The target is a nuclear transport factor 2 family protein from Xanthomonadales.

Target sequence: MRDPRAGRIGRQGDDIAFVPRDERLHGRTLEEVAMDRDQANALWKLEERFWLGSADFYAAHLAEHALMVLPPPAGMLDRQATIESIGAGARWRRVSFEARHAVTGSPTTAVLAYMAHAERDAPGSTYRAQCSSTYVHEQGQWRLLLHQQTPTAQTDADKG

Starting binder sequence: SKEVDELLEELVKKFKKEKKKNPDADKEDFILKVIPTLFLHYGIVDEEELKKVKKYIDKLIAEN

Modelled complex:
């Protein structure tokens, strides 16, 4: 079984907890995977900055052994390849996150999972992906260790 | 699209500069680096789109 206690990961913007027996208990039922609201909010802000941010932001906030897990044929990128690719062009104009989940297994690790909606300047251009990011807390800051994207088809909500 | 074409033009320009400094610079290695770049900036993973990109890169490299 994956290490989660038999509970479900909750789905709320800033309140995500892993609860093995009782659903969504306020105050975190002593589960190590529960995440403080302020910490989760800080990580969601970091996640947005990775979507909109420059190569300089990546260089400052990627972990040393960071890995991007992208669908074939893009594949796997290490830290340096990621920074080079990000620096090659303009970033997304804006991004939003739906179906957000944030969990932690220790004081120094956290995982975000979400559906991304990103836009370029081109009219009607919308990119959607199901994503996850693993952060580690090192030397007083959170750094991105792993990021994964899986593009998805547009839904009825996108069409209006 | 126009934005993708402009990115490719800039990347090929850099590759041509590198090729002059280092004649061993390999086109296939360059193309392999372009693919994740197109994904990260535009979400492009479609095989037919990538074939068109490769053809366009070949055209740009062939131009002086």
């Amino acid at each position: 079984m994956r290490d989660p206690r038999a509970g479900r990961i909750g789905r709320q913007g800033d309140d995500i907890a892993f609860v093995p027996r009782d659903e969504r208990l306020h105050g975190r039922t002593l589960e190590e995977v529960a995440m403080d609201r302020d910490q989760a909010n800080a990580l969601w802000k970091l996640e947005e900055r990775f979507w909109l941010g420059s190569a300089d932001f990546y260089a400052a906030h990627l972990a040393e052994h960071a890995l991007m897990v992208l669908p074939p044929p893009a594949g796997m990128l290490d830290r340096q390849a990621t920074i080079e690719s990000i620096g090659a062009g303009a970033r997304w104009r804006r991004v939003s996150f739906e179906a957000r989940h944030a969990v932690t297994g220790s004081p120094t690790t956290a995982v975000l999972a979400y559906m991304a909606h990103a836009e370029r300047d081109a009219p009607g251009s919308t990119y959607r992906a199901q994503c996850s990011s693993t952060y580690v807390h090192e030397q007083g800051q959170w750094r991105l260790l792993l990021h994964q994207q899986t593009p998805t088809a547009q839904t009825d909500a996108d069409k209006g | 699209s126009k934005e993708v074409d402009e990115l490719l033009e800039e990347l090929v320009k850099k590759f041509k500069k590198e090729k002059k400094k280092n004649p061993d610079a390999d086109k296939e290695d360059f193309i392999l680096k372009v693919i994740p770049t197109l994904f990260l900036h535009y979400g492009i993973v479609d095989e037919e789109e990538l074939k068109k990109v490769k053809k366009y890169i070949d055209k740009l490299i062939a131009e002086n």

Every structure and outcome here comes from computer prediction, not from measurement.

Problem: The binder's Leu50, in helix 3, rests against the target's Pro73. Is the L50F mutant predicted to lose affinity?

Solution: No, predicted affinity is preserved. Phe50 lies against the same proline, so an aromatic ring seems to cover this nonpolar spot about as well as leucine. The starting binder remains the working design.

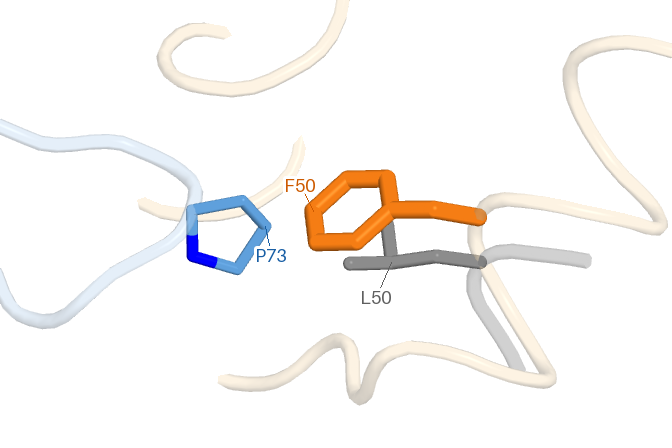
L50F beside the target's Pro73, with the old side chain in gray, the new one in orange and target residues in blue. Here and below, any dashes link polar atoms that lie close in one sampled model; the discussion ignores those that don't recur across predictions.

Problem: In binder helix 2, Leu40 packs against the target's Leu70 and Ile86 and makes a backbone hydrogen bond with its Trp92. Is the L40V mutant predicted to bind better or worse than the working design?

Solution: Worse; predicted binding drops, and no reliable bound arrangement emerges. Valine is shorter and branches next to the backbone, so it probably cannot reproduce leucine's fit. Leu40 stays.

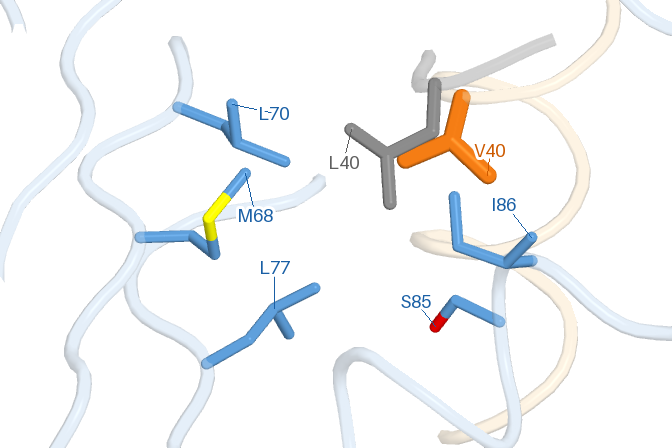
L40V among the target's Met68, Leu70, Leu77, Ser85 and Ile86.

Problem: Glu3, in binder helix 1, forms a salt bridge with the target's Arg120 but also lies near its negatively charged Asp121. Does E3K make the binder stick better in the model?

Solution: No, it makes modelled binding worse and leaves the binder's placement uncertain. Lysine might suit Asp121, but giving up the salt bridge to Arg120 probably costs more. Glu3 is retained.

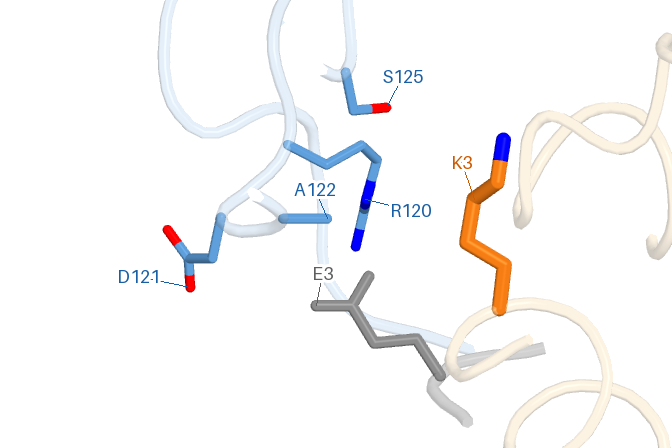
E3K, laid onto the earlier design's pose, near the target's Arg120, Asp121 and Ala122.

Problem: The binder's Thr37, in helix 2, touches the target's Ser85 and hydrogen-bonds to it. Does T37S improve predicted affinity?

Solution: No, predicted affinity is steady. Ser37 still touches Ser85 and bonds to its backbone, while the binder's His41 gains a hydrogen bond to the backbone of target Gly89. Threonine's methyl group appears to add little, and the working design is unchanged.

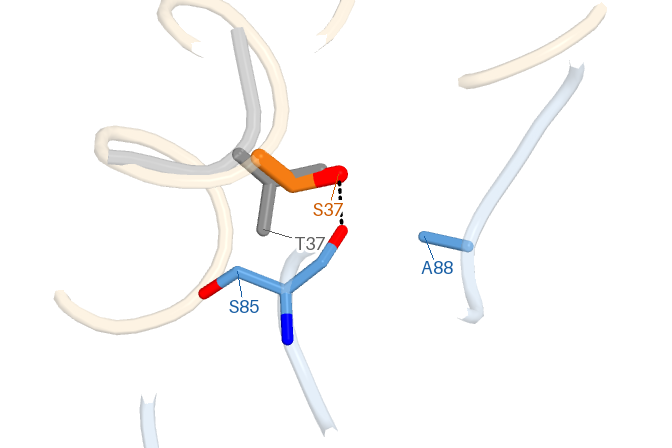
T37S next to the target's Ser85 and Ala88.

Problem: Phe39, in binder helix 2, nestles among the target's Leu70, Pro71, Ala74, Tyr127, Gln149 and Pro151. Is the F39R mutant expected to lose affinity?

Solution: Yes, predicted affinity falls sharply, and the complex cannot be modelled with confidence. This pocket is largely nonpolar, so a flexible, charged arginine would probably shed its surrounding water without replacing the ring's packing. Phe39 stays.

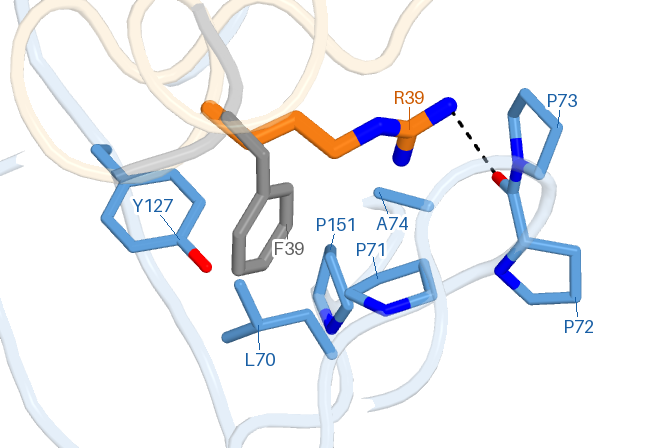
F39R with the target's Leu70, Pro71, Ala74, Tyr127 and Pro151.

Problem: The binder's Tyr42, in helix 2, leans on the target's Arg120. Is the Y42F mutant predicted to bind better or worse?

Solution: Far better; predicted binding improves greatly. Phe42 leans on the same arginine, and the binder's Glu3 no longer sits close to the like charge of target Asp121. That repulsion also vanishes with L50F and T37S, to no benefit, so the contacts do not explain the gain. Perhaps tyrosine's hydroxyl is costly to bury without a partner. Y42F enters the working design.

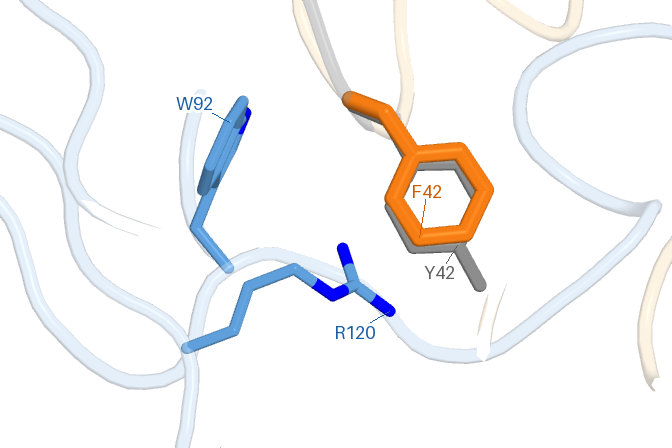
Y42F near the target's Trp92 and Arg120.

Problem: The binder's Leu40 sits against the target's Leu70 and Ile86. Does L40K make the binder stick better in the model?

Solution: No, it makes modelled binding far worse, with no dependable placement on the target. Lysine lacks leucine's branched shape and would bring a charge between two hydrophobic side chains, both likely penalties. The substitution is dropped.

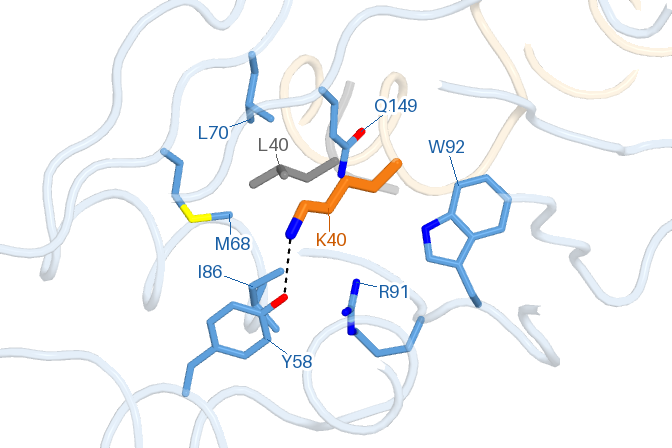
L40K with the target's Met68, Leu70, Ile86 and Trp92.

Problem: The binder's Leu50 covers the target's Pro73. Does L50S improve predicted affinity?

Solution: No, predicted affinity drops. Ser50 only grazes the proline. A small polar side chain apparently cannot supply the nonpolar surface that leucine and phenylalanine offer, so Leu50 remains.

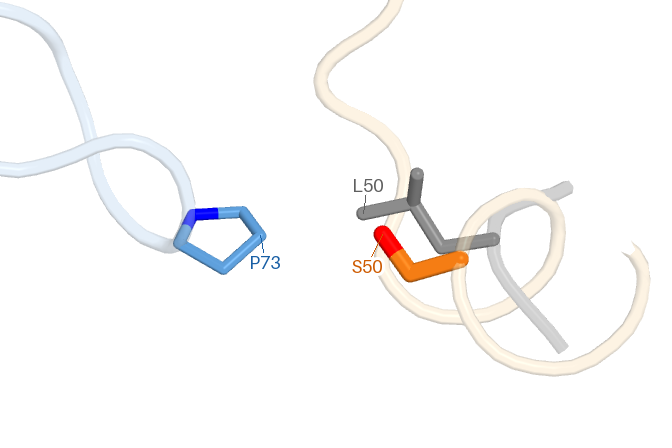
L50S beside the target's Pro73.

Problem: Ile35, in binder helix 2, packs against the target's Pro73 and Ala74. Is the I35K mutant predicted to lose affinity?

Solution: Yes, a great deal of predicted affinity is lost. Lys35 still reaches Pro73 but not Ala74, and the binder's Thr37 loses its hydrogen bond to target Ser85. This stretch of target loop offers no charged partner and probably prefers a compact hydrophobic group. Ile35 is kept.

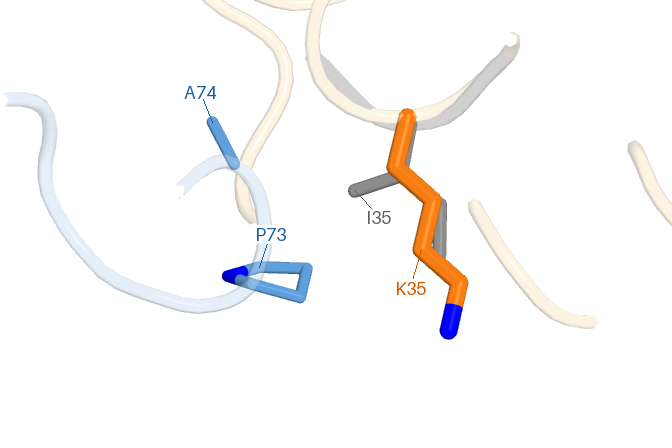
I35K next to the target's Pro73 and Ala74.

Problem: The binder's Leu50 has the target's Pro73 as its partner. Is the L50Q mutant predicted to bind better or worse than the working design?

Solution: Far worse; predicted binding drops steeply, and the bound arrangement becomes uncertain. Glutamine is much nearer leucine's size than serine is, which suggests that bulk is not enough and the surface meeting the proline must be nonpolar. Leu50 stays.

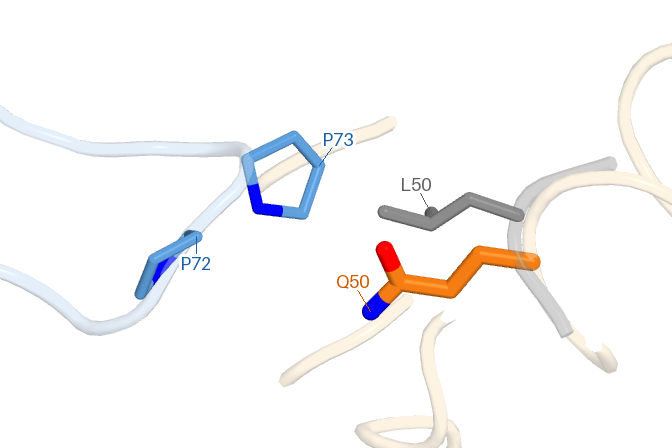
L50Q near the target's Pro72 and Pro73.

Problem: With the binder's Leu50 still lying on the target's Pro73, does L50Y make the binder stick better in the model?

Solution: No, modelled binding stays roughly where it was. Tyr50 packs against Pro73, its ring presumably serving as phenylalanine's does. Elsewhere, the binder's Leu40 and His41 pick up contacts with target Arg91, while its Leu7 and Pro36 let go of target Ala88 and Ala74, respectively. The working design is unchanged.

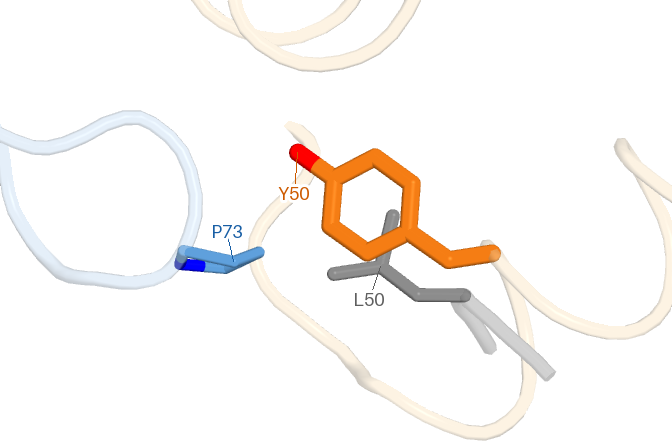
L50Y beside the target's Pro73.

Problem: The binder's Thr37 offers both packing and a hydrogen bond to the target's Ser85. Does T37I improve predicted affinity?

Solution: Yes, predicted affinity improves. Ile37 gives up the hydrogen bond but packs against both Ser85 and Ala88 in the target helix. The binder's Leu7 loses touch with Ala88, and its Pro36 and Phe39 with target Ala74. Since serine and threonine perform alike, the added nonpolar reach is the likely benefit, outweighing the hydroxyl. T37I joins Y42F in the working design.

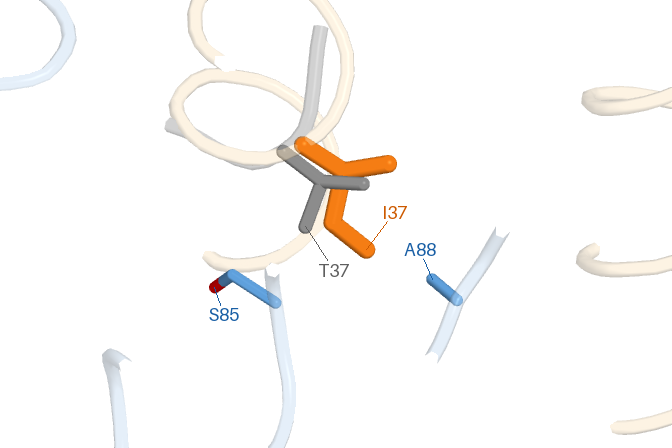
T37I next to the target's Ser85 and Ala88.

Problem: Asp26 lies in a binder loop and has no consistent contact with the target. Is the D26S mutant expected to lose affinity?

Solution: No, predicted affinity is preserved. Ser26 makes no lasting contact either, so the target is probably indifferent to losing this charge. The substitution is not carried forward.

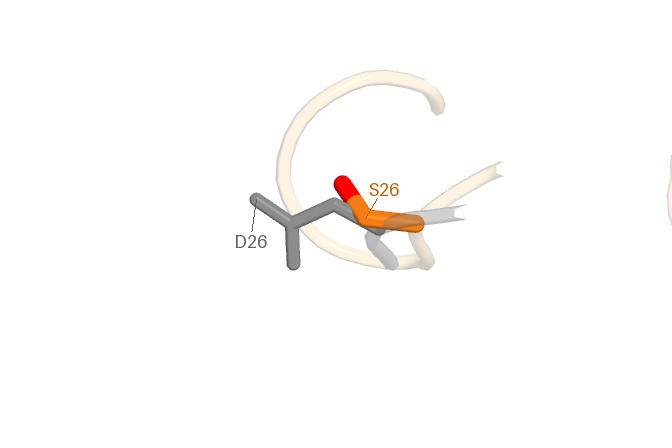
D26S, with no target residue close enough to be drawn.

Problem: His41, in binder helix 2, hydrogen-bonds to the backbone of the target's Ser85, Ile86 and Ala90. It also packs against target Ile86 and Gly89 and makes a backbone hydrogen bond with Arg120. Is the H41D mutant predicted to bind better or worse?

Solution: Far worse; predicted binding drops heavily. The whole network gives way to a hydrogen bond from Asp41 to the backbone of target Gly87. The end of a helix exposes carbonyl oxygens, to which histidine can donate hydrogen bonds, whereas a short, negative aspartate is probably repelled. His41 stays.

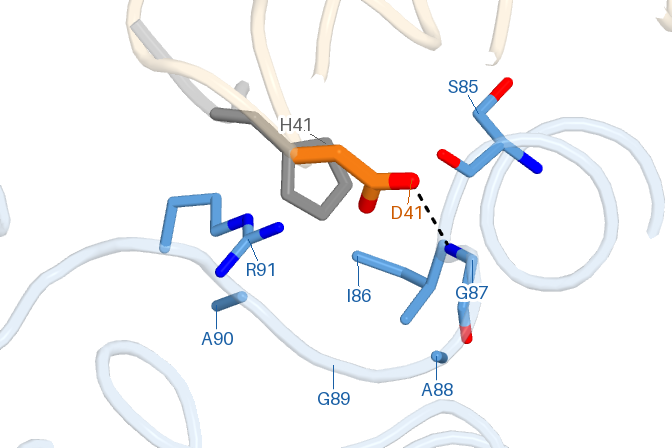
H41D beside the target's stretch from Ser85 to Arg91.

Problem: The binder's Leu40 contacts the target's Leu70 and Ile86, with a backbone hydrogen bond to its Trp92. Does L40M make the binder stick better in the model?

Solution: No, it makes modelled binding far worse. Met40 keeps all those contacts and adds target Met68, and the binder's Phe39 regains target Ala74, so the contacts do not account for the loss. With valine and lysine also faring poorly, the site seems to require leucine's particular shape. Leu40 is retained.

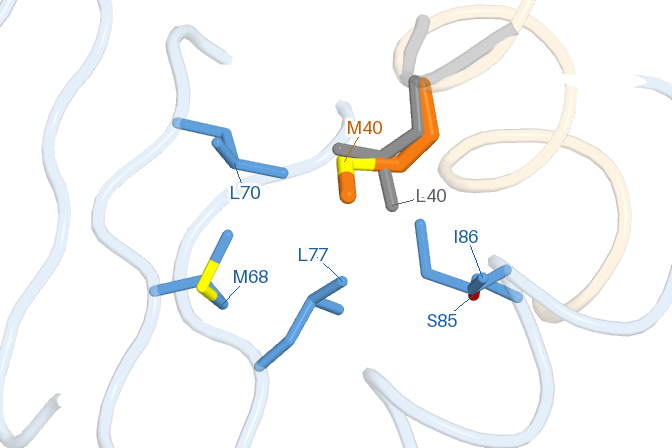
L40M among the target's Met68, Leu70, Leu77, Ser85 and Ile86.

Problem: Val45, in the binder loop after helix 2, only brushes the target's Pro71 and Pro151. Does V45S improve predicted affinity?

Solution: Yes, predicted affinity improves. Ser45 brushes the same prolines as well as target Pro72 and Pro73, but such faint contacts hardly explain the gain. A smaller, polar residue may let the loop settle more comfortably at the rim of the interface. The working design now carries T37I+Y42F+V45S.

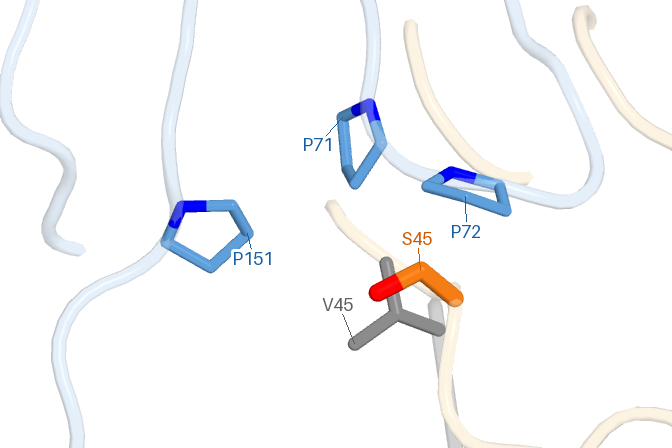
V45S near the target's Pro71, Pro72 and Pro151.

Problem: In this working design, the binder's Glu3 pairs with the target's Arg120 and packs against its Ala122. Is the E3K mutant predicted to lose affinity in this setting?

Solution: Yes, predicted affinity is lost here too. Lys3 rests against target Asp121 without forming a salt bridge, and the links to Arg120 and Ala122 are gone. The missing charge pair is again the likely cause, and Glu3 stays.

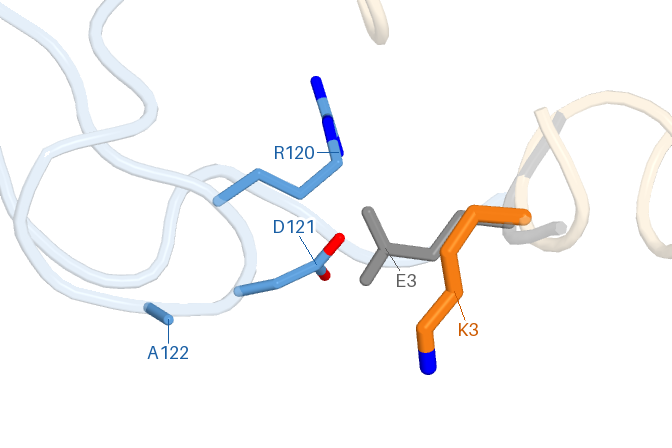
E3K with the target's Arg120, Asp121 and Ala122.

Problem: The binder's Glu3 has its salt bridge to the target's Arg120. Is the E3T mutant predicted to bind better or worse than the working design?

Solution: Worse; predicted binding drops. Thr3 has no stable contact with the target. The binder's Ser1 engages target Asp121, and the backbone hydrogen bond with Arg120 passes from binder His41 to Phe42. Because a neutral residue also does worse, the glutamate itself appears valuable, beyond any repulsion lysine causes. The substitution is set aside.

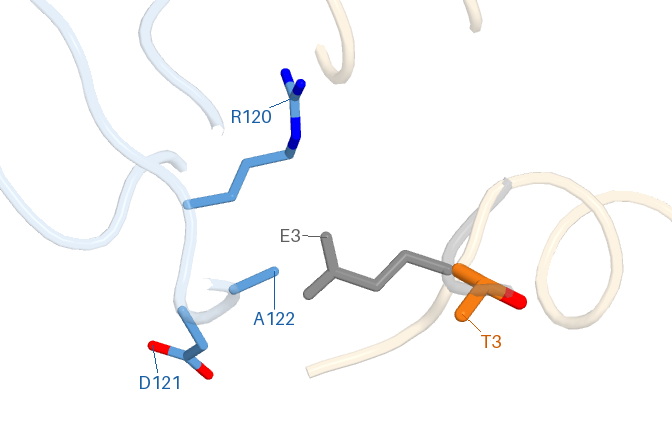
E3T with the target's Arg120, Asp121 and Ala122.

Problem: Leu11, in binder helix 1, makes only glancing contact with the target's Ala88. Does L11R make the binder stick better in the model?

Solution: No, it makes modelled binding worse. Arg11 just reaches target Glu84, without a salt bridge. The binder's Ile37 loses target Ala88, and its His41 stops packing against Ile86 and Gly89, although its Phe39 and Leu40 gain other contacts. Leu11 may help seat helix 2 from behind, and it is kept.

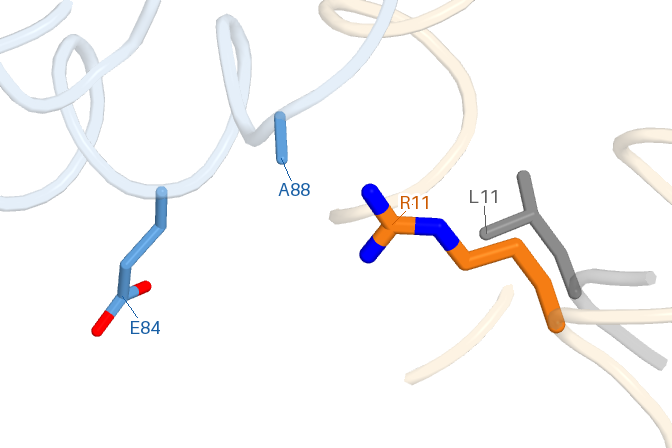
L11R near the target's Glu84 and Ala88.

The best design overall is T37I+Y42F+V45S. It is predicted to bind far better than the starting binder, and its interface is modelled with confidence.

Final binder sequence: SKEVDELLEELVKKFKKEKKKNPDADKEDFILKVIPILFLHFGISDEEELKKVKKYIDKLIAEN

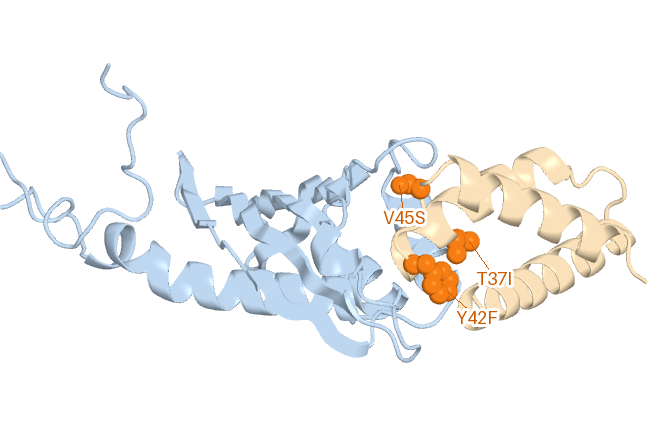
The whole final complex, with the target in pale blue, the binder in pale orange and the side chains that differ from the start as orange spheres.

The predictions favor an interface carried by binder helix 2. At its center, they favor Phe39 in the pocket formed by the target's Leu70, Pro71, Gln149 and Pro151, Leu40 against the target's Leu70 and Ile86, and His41 bonding to the target backbone at Ser85, Ile86 and Ala90. Around these, they favor nonpolar side chains on the binder: Ile35 on target Pro73 and Ala74, Ile37 on target Ser85 and Ala88, and Phe42 rather than tyrosine on target Arg120. At the edges, they favor glutamate at binder position 3 to pair with Arg120, serine over valine at 45, and leucine or an aromatic ring at 50 to cover Pro73.

The predictions argue against positive charges at binder positions 3, 11, 35, 39 and 40, aspartate at 41, threonine at 3, and serine or glutamine at 50. At position 40, even hydrophobic valine and methionine are disfavored, which suggests that a close fit matters more to this target than extra contacts.